Substitutions in a minibinder against a Clostridiaceae amidohydrolase family protein

The starting design was a 71-residue minibinder directed at an amidohydrolase family protein from Clostridiaceae, possibly a single domain of it.

Target sequence: MIIDMHSHIGCIMNFKMPKENLIESMNKYGIDFSICSNCESAAFDHAGKTLPYTEQKSQEETYAESISFARNNPGKIAVMPWVKPHYEKVTPKLVAMIKENLDITAGIKIHPVHSFINFNSPQVEEYIKLAESFNLPVLTHTGNSLESCCASVYEMAQKYPKVNFVMGHMGLGTDNTEAIEMIKKQKNLYGDTAWVPMESAVLAIKECGADKIMFGTDNPIDGVDTLGTNPKGERSLYQQYFNELKELITPEEYEKLMYKNALKFFKLEKLIKKISQ

Starting design: MSREERLLLALFGVMLAEFIVILNRRAENGDSEEEIEELFEDFVRAFFKIMRMFFRRRRRRRDDDDDDDDD

Two binder helices formed the interface. Helix 1 lay across target M13, F15, V113, F116 and W195, while helix 2 rested against target G173, D175 and P197. All structures and binding outcomes here were computed, and none was measured.

The first variant changed I to V at position 50, and predicted binding was stronger. Both side chains reached from helix 2 to target G173, so the smaller valine may simply have fitted better against this loop. V50 entered the working design, the base for further substitutions.

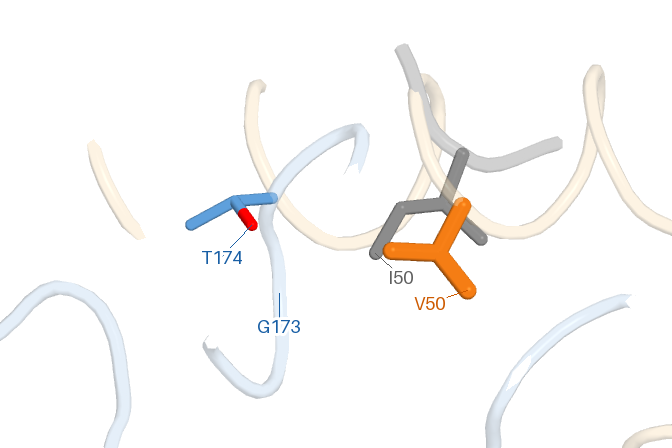
I to V at position 50 beside target G173 and T174, with the old side chain gray, the new one orange and target residues blue. Only one of the repeated predictions is pictured each time, with dashes for its possible hydrogen bonds; the text counts only contacts that most of the models share.

Combining L to G at position 11 with I to N at position 22 made predicted binding much weaker. These helix 1 residues had touched target W195 and V113, respectively, and the variant could not be placed reliably. Loss of nonpolar packing at either site was a plausible cause.

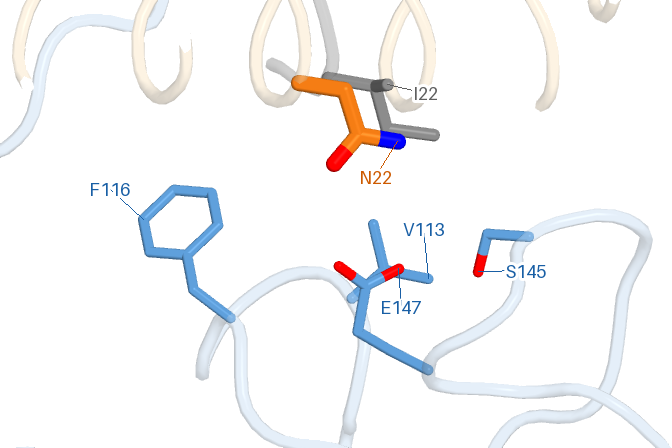
I to N at position 22, near target V113 and F116.

With R to N at position 6, A to E at position 46 and F to D at position 54, predicted binding was far weaker. The original residues had met target R235, G173 and L237, respectively. No dependable arrangement emerged, though burying acids in place of two nonpolar helix 2 residues could have been costly.

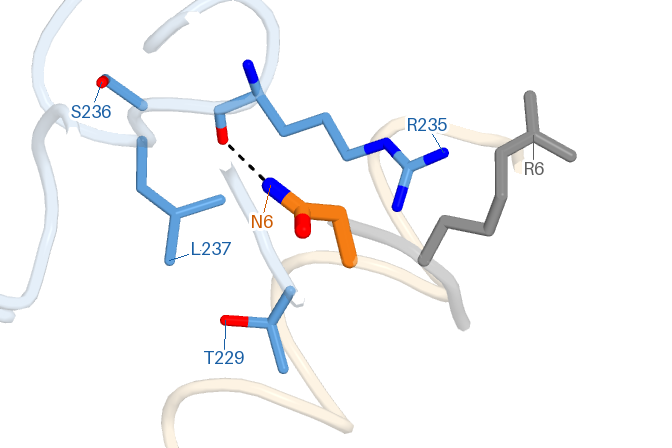
R to N at position 6, near target T229 and R235.

I to L at position 22 and R to E at position 25 together strengthened predicted binding. Binder L22 kept the contact with target V113 and added F116, perhaps covering that hydrophobic patch better. Binder E25 still lay against target F116, without arginine's hydrogen bond to its backbone. Both substitutions were kept.

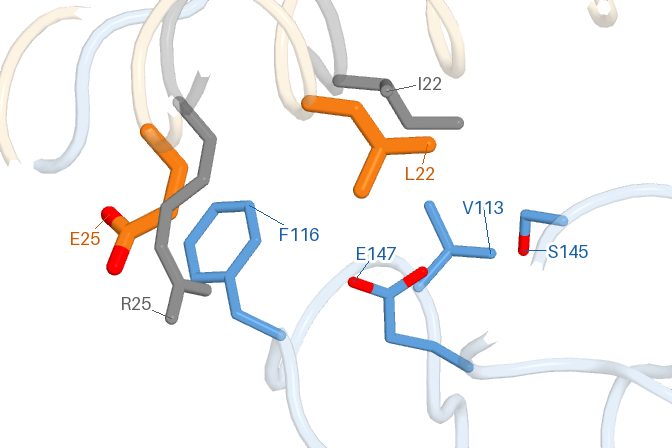
I to L at position 22 and R to E at position 25, with target V113 and F116.

A variant carrying V to G at position 50 and R to K at position 60 had weaker predicted binding. Glycine gave up the packing against target G173, and lysine did not maintain arginine's salt bridge to target E199. A new salt bridge between binder K49 and target D175 apparently did not compensate.

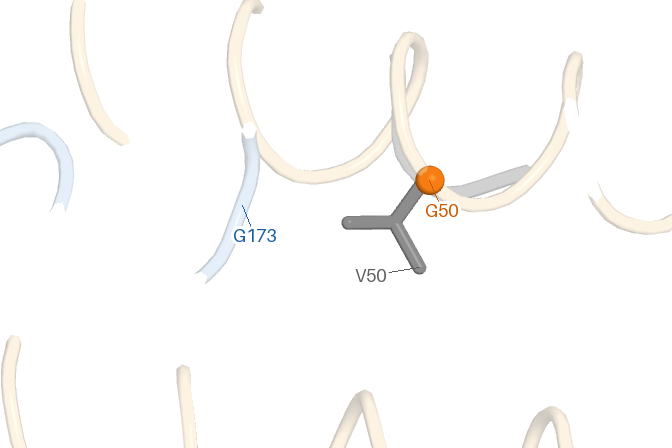
V to G at position 50, beside target G173.

After L to R at position 7 and E to D at position 25, predicted binding was much weaker. The replaced residues had touched target L237 and F116, respectively, and the variant's placement was uncertain. Arginine might have been repelled by target R235, or aspartate might have been too short to reach target F116.

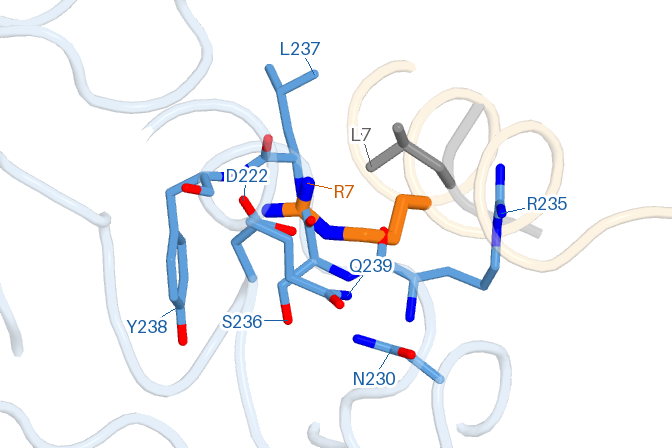
L to R at position 7, overlaid on the earlier design's pose near target R235 and L237.

On its own, R to Y at position 26 greatly weakened predicted binding. A salt bridge from helix 1 to target E147 became a hydrogen bond, suggesting that a neutral donor was a poor replacement for positive charge there.

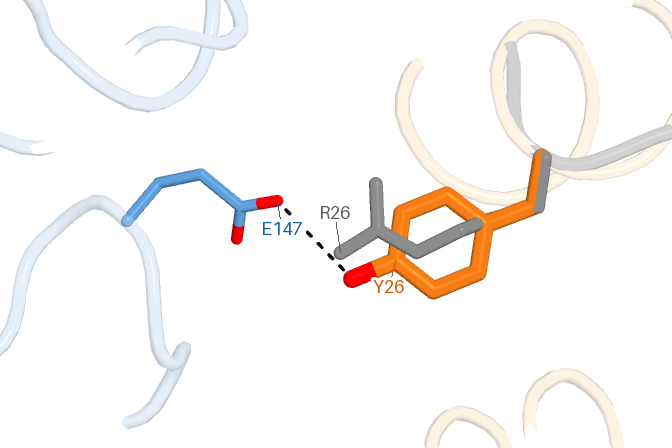
R to Y at position 26, with target E147.

A to G at position 46 plus M to Q at position 53 left predicted binding about the same. Glycine only grazed target N144 and G173, where alanine had packed. Glutamine stayed against target P197 and exchanged contact with target D175 for a hydrogen bond to target S200. Gains and losses may have cancelled, and neither substitution was kept.

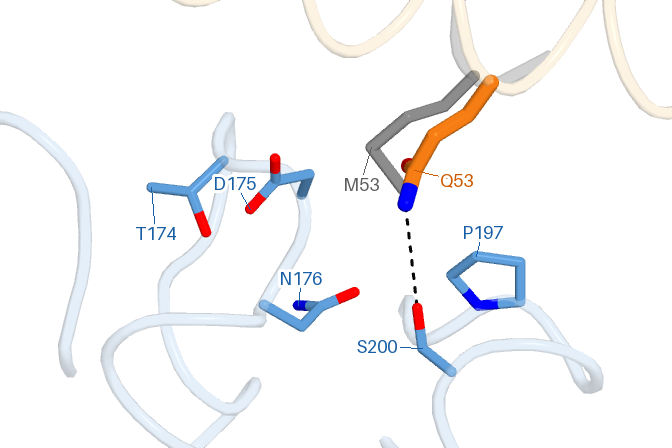
M to Q at position 53, among target D175, P197 and S200.

Pairing A to M at position 17 with F to M at position 43 gave weaker predicted binding. Binder M17 reached target I12 as well as M13 and F15, but binder V21 lost target M13, possibly through crowding. Position 43 also lost its faint contact with target N144.

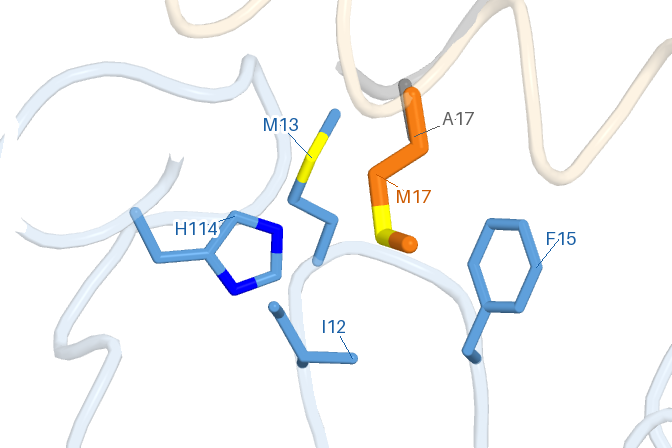
A to M at position 17, beside target I12, M13 and F15.

The next variant combined L to E at position 7, A to G at position 10 and E to D at position 18, and predicted binding was stronger. Binder E7 still packed against target L237, and position 10 remained marginal. Binder D18 kept the hydrogen bond to target H141 and added one to target H114, so the shorter acid may have suited these histidines better. Elsewhere, binder R3 gained a salt bridge to target E244 and binder L11 reached target L172, while binder V14 lost target F15. All three substitutions joined the working design, their separate effects unresolved.

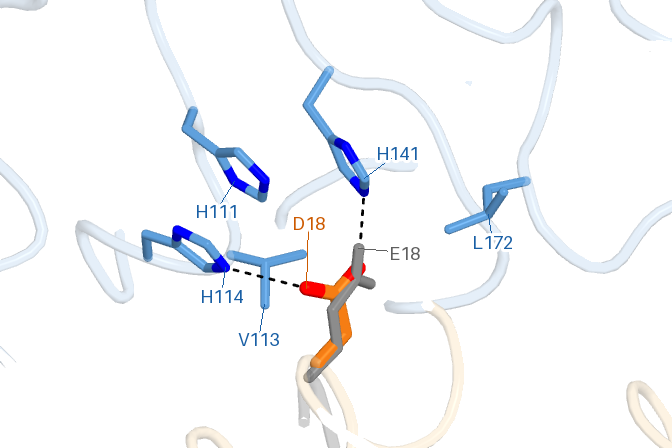
E to D at position 18, with target V113, H114 and H141.

V to Q at position 21, E to D at position 25 and F to L at position 43 produced far weaker predicted binding. Binder V21 had nestled among target M13, F44, G48 and F116, a largely nonpolar site probably ill suited to glutamine. Binder E25 had also touched target F116, and binder F43 had only brushed target N144. Without a trustworthy pose, the cause stayed uncertain.

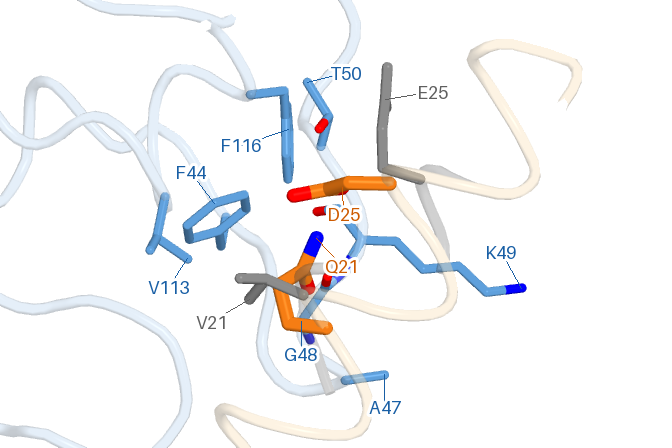
V to Q at position 21 and E to D at position 25, overlaid on the earlier design's pose near target F44, G48 and F116.

Changing D to Y at position 18 weakened predicted binding. Tyrosine packed among target H111, H114, H141 and L172 and hydrogen-bonded to H111, but the bonds to H114 and H141 disappeared. Binder A17 and I20 also lost target M13, and binder E25 came near the like-charged target E147, suggesting that the bulky ring shifted helix 1.

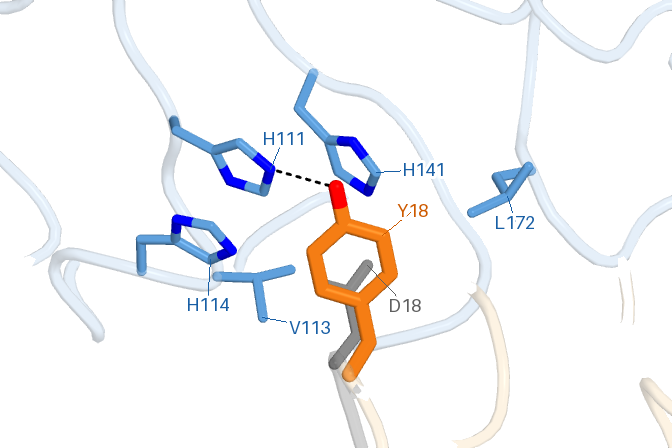
D to Y at position 18, among target H111, H114 and H141.

With L to F at position 22, E to R at position 25 and K to R at position 49, predicted binding became much weaker. Binder F22 kept target V113 but traded F116 for the polar S145 and E147, plausibly poorer partners for its ring. Binder R25 still touched target F116, and binder R49 formed a salt bridge with target D175. Other contacts were both gained and lost, leaving no single clear cause.

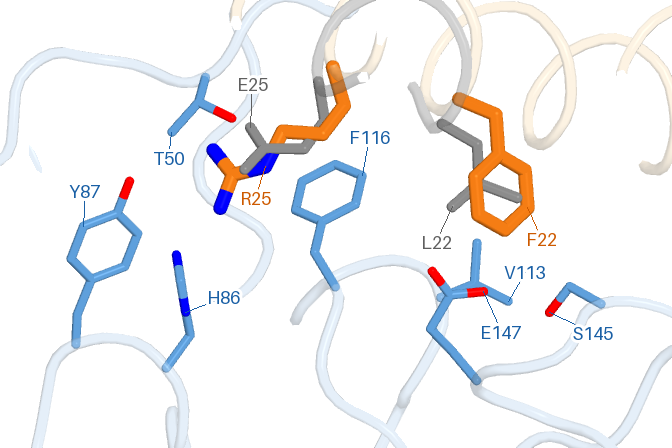
L to F at position 22 and E to R at position 25, near target V113, F116, S145 and E147.

Together, L to V at position 11, K to E at position 49 and R to I at position 57 gave stronger predicted binding. Binder V11 kept target W195, while the contact with target L172 passed to binder V14. Binder I57 packed against target P197 and E199, giving up the salt bridge to E199. Binder R61 took over that bridge, leaving target E244 and also hydrogen-bonding to target Q240. Binder E49 gained a hydrogen bond to the backbone of target D175, despite their like charges. The new contacts may have outweighed that repulsion, and all three substitutions were kept.

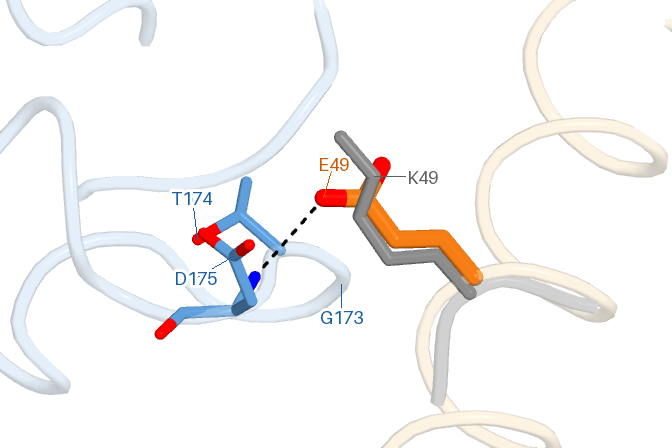
K to E at binder position 49, beside target T174 and D175.

This working design was the best overall, with far stronger predicted binding than the start. It carried E7, G10, V11, D18, L22, E25, E49, V50 and I57.

Final design: MSREERELLGVFGVMLADFIVLLNERAENGDSEEEIEELFEDFVRAFFEVMRMFFRIRRRRRDDDDDDDDD

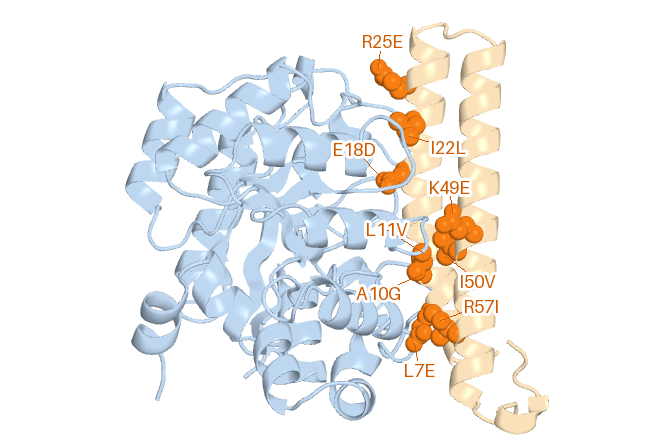
The final complex, with the target pale blue, the binder pale orange and side chains that differ from the start as orange spheres.

On helix 1, the predictions favored modest aliphatic side chains: V11 against target W195, V21 against target M13 and F44, and L22 against target V113 and F116. Alongside these, they favored a short acid at position 18 for target H114 and H141, and arginine at 26 for target E147. On helix 2, they favored valine at 50 against target G173, with the best design also placing M53 and I57 on target P197 and R61 opposite target E199.

The clearest choices to avoid were tyrosine at binder position 18 or 26, each tested alone. On the less direct evidence of combined substitutions, the predictions also disfavored glycine at 11 or 50, polar amides at 21 or 22, extra bulk at 17 or 22, aspartate at 25, and acids at 46 or 54.